A phenylalanine in a loop, with an aspartate on one side and an arginine on the other, marked the site on this target, a peptidase inhibitor family I36 protein from an unclassified Streptomyces. All structures and binding outcomes here were computed, and none was measured in an assay.

Target sequence: MGRSSLYRDDDFRGGQVSLTNSVTGITHLSNYGFNDEADSFYNNHNKDAAWYTDANYNGRRVCMHSLSSNRSFSFQDSDEASSTRKLSSATSC

Starting minibinder, 66 residues: SPESERLLREMKDIYQEMVRKGISSRSPEGRALLDKMYDKLHIIMRNKNYEASDKAINLLKAAAAQ

Here is the predicted structure of the unmutated complex.
Amino acid sequence: MGRSSLYRDDDFRGGQVSLTNSVTGITHLSNYGFNDEADSFYNNHNKDAAWYTDANYNGRRVCMHSLSSNRSFSFQDSDEASSTRKLSSATSC
Amino acid sequence: SPESERLLREMKDIYQEMVRKGISSRSPEGRALLDKMYDKLHIIMRNKNYEASDKAINLLKAAAAQ
Repeated sequence: MGRSSLYRDDDFRGGQVSLTNSVTGITHLSNYGFNDEADSFYNNHNKDAAWYTDANYNGRRVCMHSLSSNRSFSFQDSDEASSTRKLSSATSC
Repeated sequence: SPESERLLREMKDIYQEMVRKGISSRSPEGRALLDKMYDKLHIIMRNKNYEASDKAINLLKAAAAQ
């Protein structure tokens, strides 16, 4: 099944957190020791997902489009993620 | 899809070359090979082939760890 993952380092290296069938959102990446850590992602799922600069899906939203990846976050996005979730059809990218 | 399977084979070949020649993913040559693998992954994902995409992701992770 589909999985969406954020990685600490570029090119999907280092520690990760994942959105799965059972984990559809993470309100506080700090609970996973992963706050302000993300530097790459892949989204191998049929739903868009997003990460956010603040906890509880607040702040600036950055899309993780369905069936996409970003091997190395921009300077503006590097080490900014604080929450992440799968999106609904209504909130999709 | 034939395109996704071809691209996946090409990615496997790149990874095998890196291992065979001891090419570090952090060397200039290794980074260039990773770039080629990433371009192919991108196409596979756009083809909506989840199984091939999963395999391609794992190959890229392995190559990045080389």

The binder met the target mainly through helices 2 and 3. Its L41, L60 and K61 surrounded that phenylalanine, target F12, while its M45 and Y50 lay against target N44 and L67. Each round made substitutions in the incumbent, the best design up to then.

## Round 1: positions 53 and 64

Against the incumbent, S53→M + A64→M was predicted to lose heavily on binding. In helix 3, binder S53 had grazed target N44, and binder A64 had rested on target R13, hydrogen-bonding to it through the backbone. The variant could not be placed reliably. Either methionine may have been too bulky.

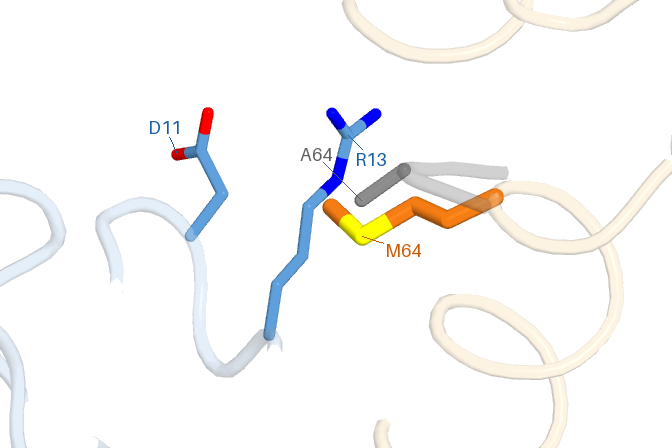
A64→M near target D11 and R13, with the old side chain gray, the new one orange and target residues blue. The close-ups each come from a single predicted structure, whose polar contacts are dashed; only those that persist from model to model count as bonds in the text.

## Round 2: position 61

K61→D greatly weakened predicted affinity. The helix 3 lysine had hydrogen-bonded to target Y7 and lain against both Y7 and F12. No dependable complex emerged, but a short, charged aspartate would plausibly cover those rings poorly.

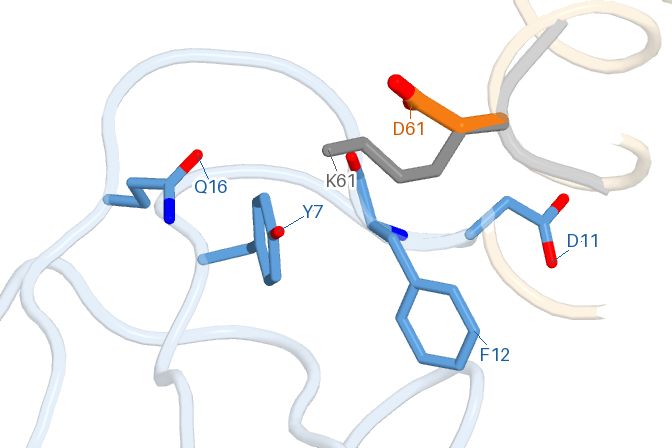
K61→D, overlaid on the earlier design's pose, with target Y7, D11, F12 and Q16.

## Round 3: position 64

With A64→R, the binder was expected to bind far less strongly. The alanine had sat against target R13, so an arginine there may have brought both crowding and charge repulsion. The variant's placement was too uncertain to confirm this.

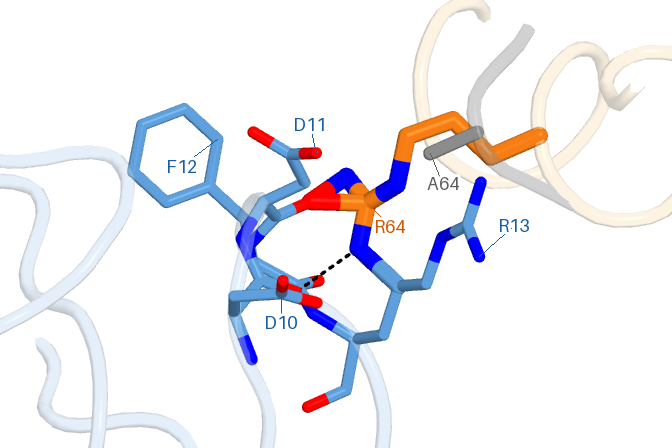
A64→R beside target D10, D11, F12 and R13.

## Round 4: positions 38 and 45

Y38→F + M45→K lost by a wide margin on computed binding. In helix 2, binder Y38 had hydrogen-bonded to target S69 and leaned on R71, while binder M45 had nestled among target N44, L67 and S68. The pair removed a hydroxyl and put a charge at a packing position. No credible binding arrangement remained, and this round could not separate the effects.

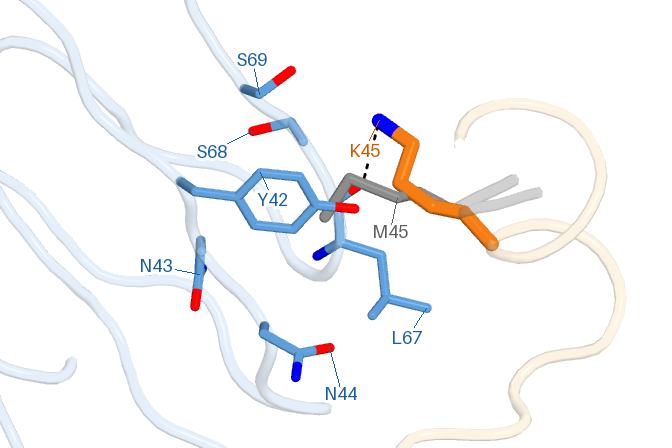
M45→K among target Y42, N44, L67 and S68.

## Round 5: position 35

D35→H left predicted affinity about as it was, and the incumbent stayed. The helix 2 aspartate had formed a salt bridge with target R71, which histidine only brushed. Either the bridge mattered little, or new contacts from binder M45, S53 and D54 to target Y42 compensated.

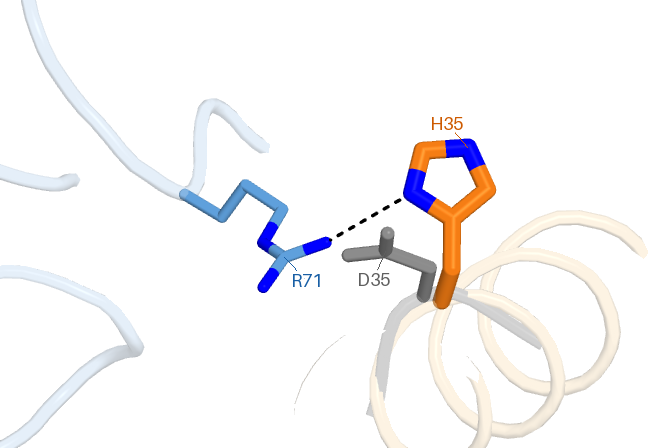
D35→H next to target R71.

## Round 6: position 38

With Y38→N, the binder was expected to bind about as strongly, and the substitution was not kept. Asparagine still touched target R71 but lost the hydrogen bonds to target S69. Binder H42 picked up a bond to that serine, possibly offsetting the loss.

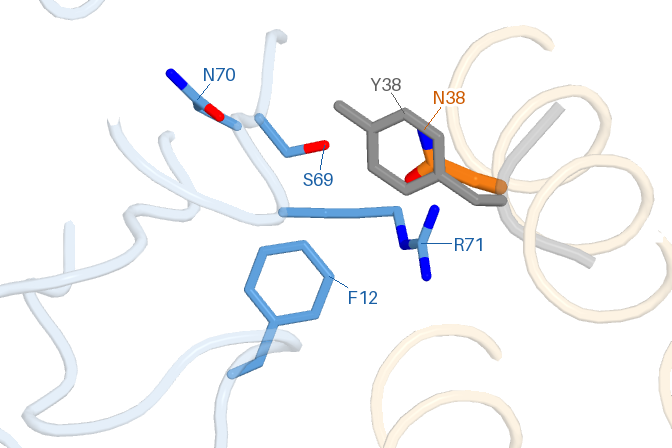
Y38→N with target F12, S69, N70 and R71.

## Round 7: position 41

Against the incumbent, L41→T lost on modelled binding. The helix 2 leucine had contacted target F12, whereas threonine met target Y42. A smaller, more polar side chain probably suited this aromatic patch less well.

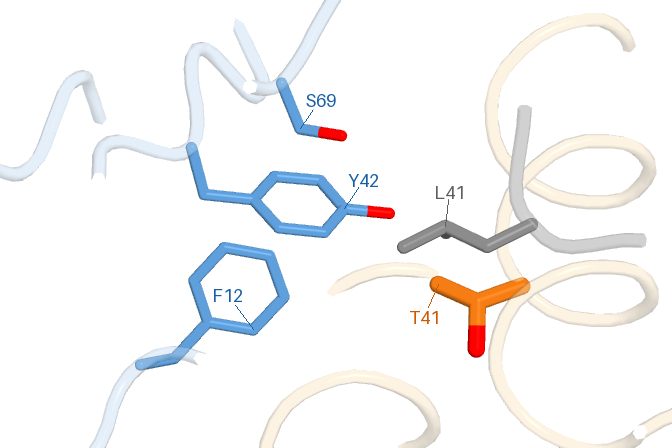
L41→T near target F12, Y42 and S69.

## Round 8: position 48

K48→E improved predicted affinity and was carried forward. This binder loop position rested on target L67 both before and after. Elsewhere, binder Y38 gained a hydrogen bond to target D11, binder H42 gained one to target S69, and binder R26 no longer sat near the like charge of target R13. The glutamate found no new partner, so the benefit may have been indirect.

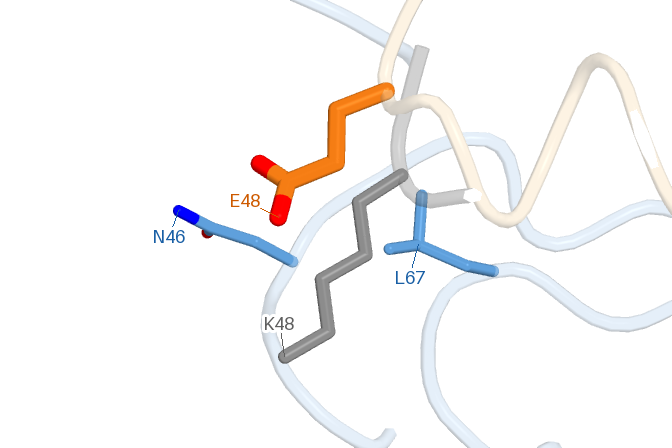
K48→E beside target N46 and L67.

## Round 9: position 38

With Y38→R, the binder was expected to bind much less strongly. The incumbent's tyrosine had hydrogen-bonded to target D11 and touched F12 and R71, whereas the variant had no well-defined placement. Since asparagine had been tolerated earlier, a long cation beside target R71 seemed a likelier cause than losing the ring.

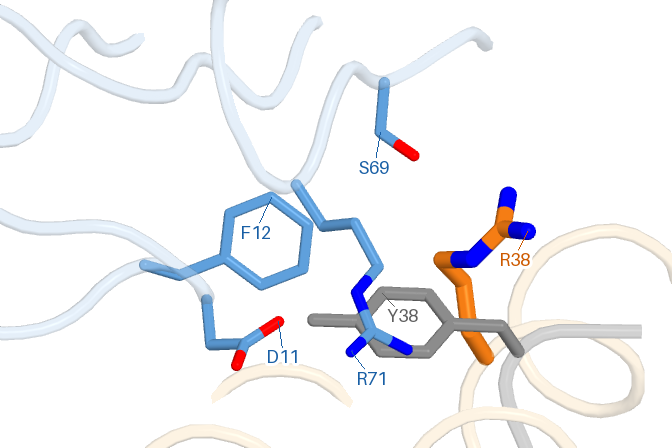
Y38→R among target D11, F12, S69 and R71.

## Round 10: position 64

A64→V lost to the incumbent on predicted binding. Valine kept the alanine's contact with target D11 and added R13, but packing was lost between binder L41 and target F12, and between binder S53 and target Y42. Even modest bulk here may have shifted the binder.

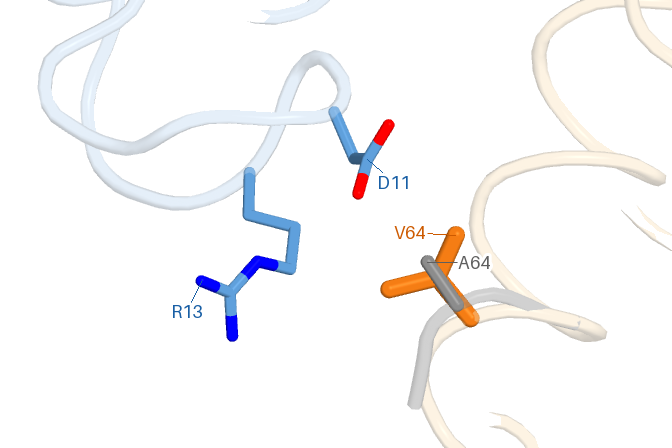
A64→V beside target D11 and R13.

## Round 11: position 53

S53→P sharply weakened computed affinity. The serine had lain against target Y42 and made a backbone hydrogen bond to it. The variant yielded no trustworthy complex, perhaps because proline distorted helix 3 where its backbone approached the target strand.

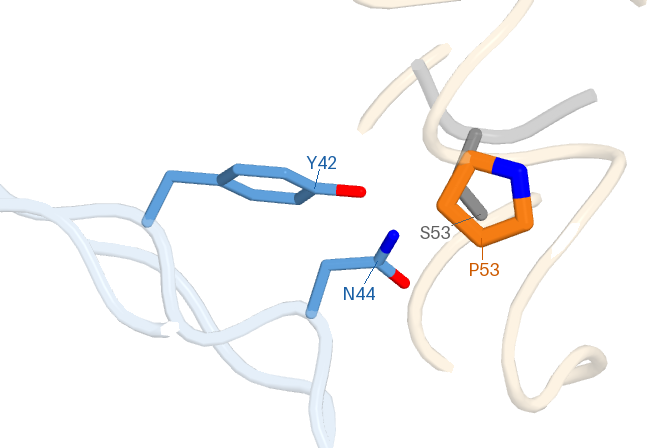
S53→P near target Y42 and N44.

## Round 12: positions 26 and 57

With R26→E + I57→L, the binder was expected to bind more strongly, and both substitutions were kept. Binder loop position 26 had no lasting target contact in either form. In helix 3, leucine touched target F12 and Y42 as isoleucine had, while binder Y38 switched its hydrogen bonding from target D11 back to S69. A better hydrophobic fit or less positive charge could have helped, but neither substitution was tested alone.

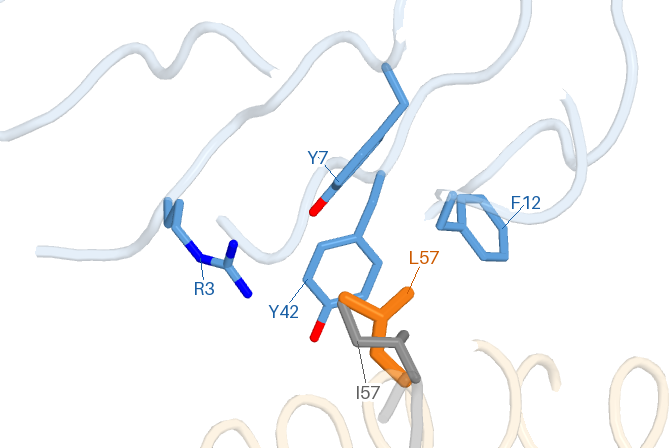
I57→L with target R3, Y7, F12 and Y42.

## Round 13: position 58

N58→D won on predicted binding and joined the incumbent. The helix 3 asparagine had lacked a stable target partner, whereas aspartate formed a salt bridge with target R3. Binder D54 also gained hydrogen bonds to that arginine, and binder Y50 reached target M1. Charge pairing probably secured this edge of the site, although binder L41 lost touch with target F12.

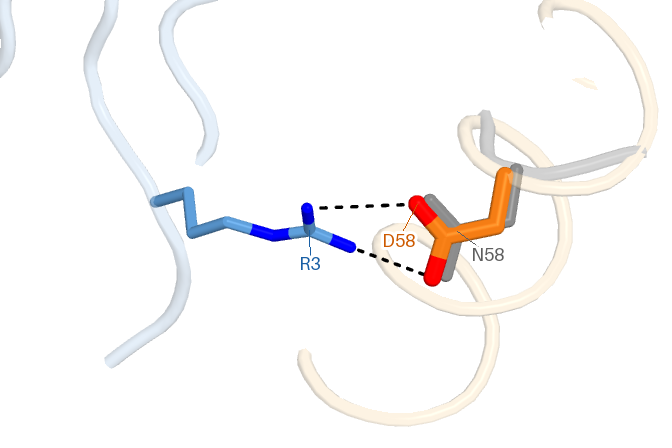
N58→D next to target R3.

## Round 14: position 61

K61→L weakened modelled affinity. The lysine had pressed against target F12 despite the nearby positive charge of target R3. Leucine only skimmed target D11, F12 and R13, and binder L60 also lost its contact with the phenylalanine. Lysine's reach apparently mattered more than the repulsion.

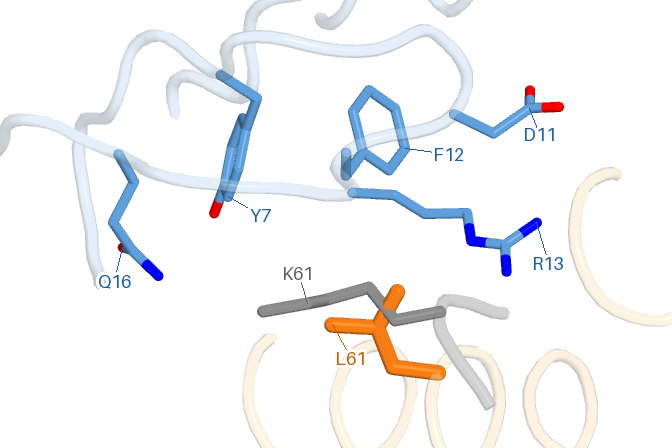
K61→L near target Y7, D11, F12, R13 and Q16.

## Round 15: positions 4 and 48

With S4→D + E48→R, the binder was expected to bind about as strongly, so neither was adopted. Binder position 4, in helix 1, made no persistent target contact either way, and arginine rested on target L67 as glutamate had. This argued against a strict need for an acid at binder position 48, though the added aspartate might have masked a cost.

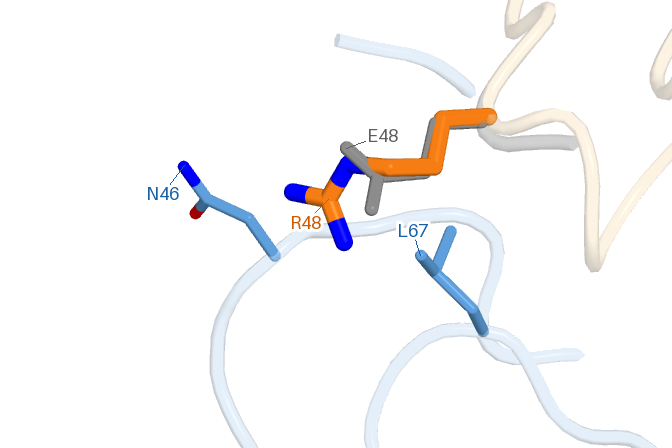
E48→R beside target N46 and L67.

## Round 16: position 42

H42→P roughly tied with the incumbent on computed binding and was dropped. Neither residue at this helix 2 position held a target contact. Binder Y38 moved its hydrogen bonding from target S69 to D11, and binder L41 replaced binder L60 against target F12. Proline usually disrupts helices, and the contacts did not explain why it was tolerated.

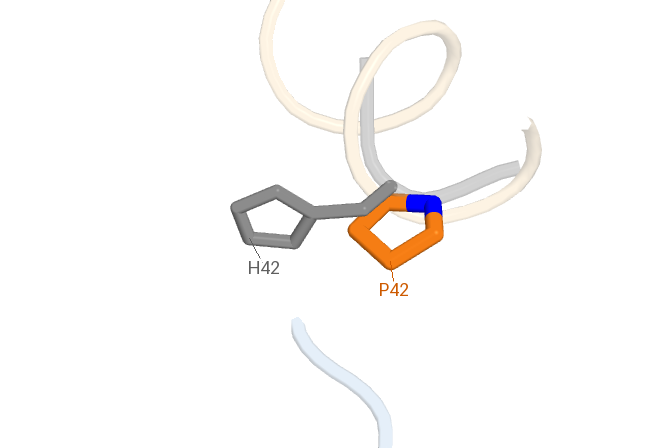
H42→P, with no target residue close enough to draw.

## Round 17: position 45

M45→K severely weakened predicted affinity. Methionine had fitted among target Y42, N44, L67 and S68, and the lysine variant could not be positioned with confidence. Burying a charge there was the probable cost. This substitution alone could have accounted for round 4, leaving the effect of Y38→F unknown.

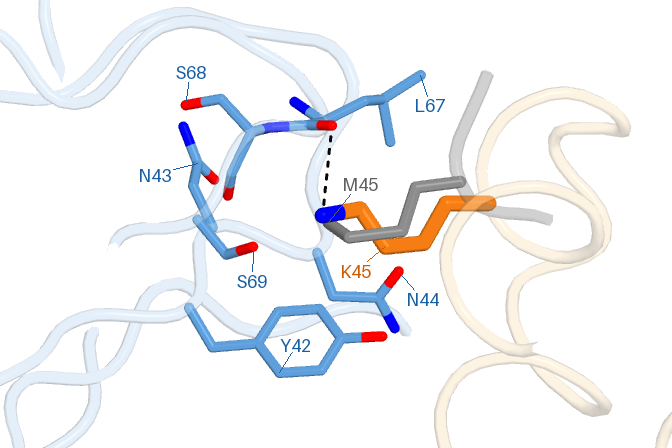
M45→K with target Y42, N44, L67 and S68.

## The final design and what the target favored

The best design came from round 13 and carried R26→E + K48→E + I57→L + N58→D. It was predicted to bind far better than the start, with a confidently modelled interface.

Final sequence: SPESERLLREMKDIYQEMVRKGISSESPEGRALLDKMYDKLHIIMRNENYEASDKALDLLKAAAAQ

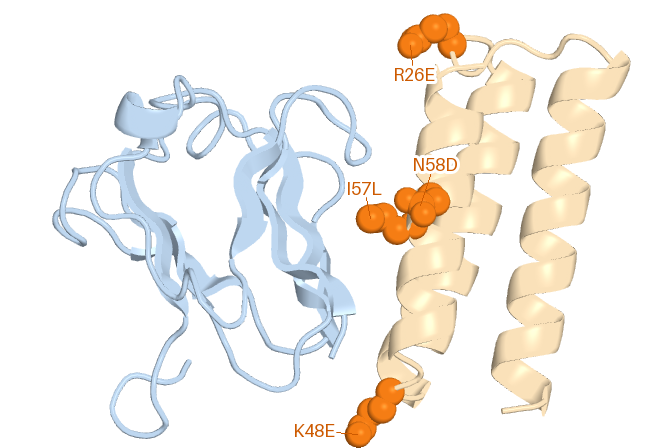
The whole final complex, with the target pale blue, the binder pale orange and side chains that differ from the start as orange spheres.

The predictions favored hydrophobic cover for target F12, Y42 and L67, supplied by binder M45, L57 and L60, with the long chain of binder K61 also lying on the phenylalanine. They favored an acid at binder position 58, which joined binder D54 in pairing with target R3. Binder Y50 and D54 made extensive contacts but were never varied. The salt bridge from binder D35 to target R71 appeared replaceable, and binder position 38 accepted tyrosine or asparagine.

The predictions also favored keeping the binder's small A64 and S53, and leucine over threonine at position 41. The binder features they argued against were lysine at 45, arginine at 38, proline at 53, aspartate or leucine at 61, and added bulk at 64.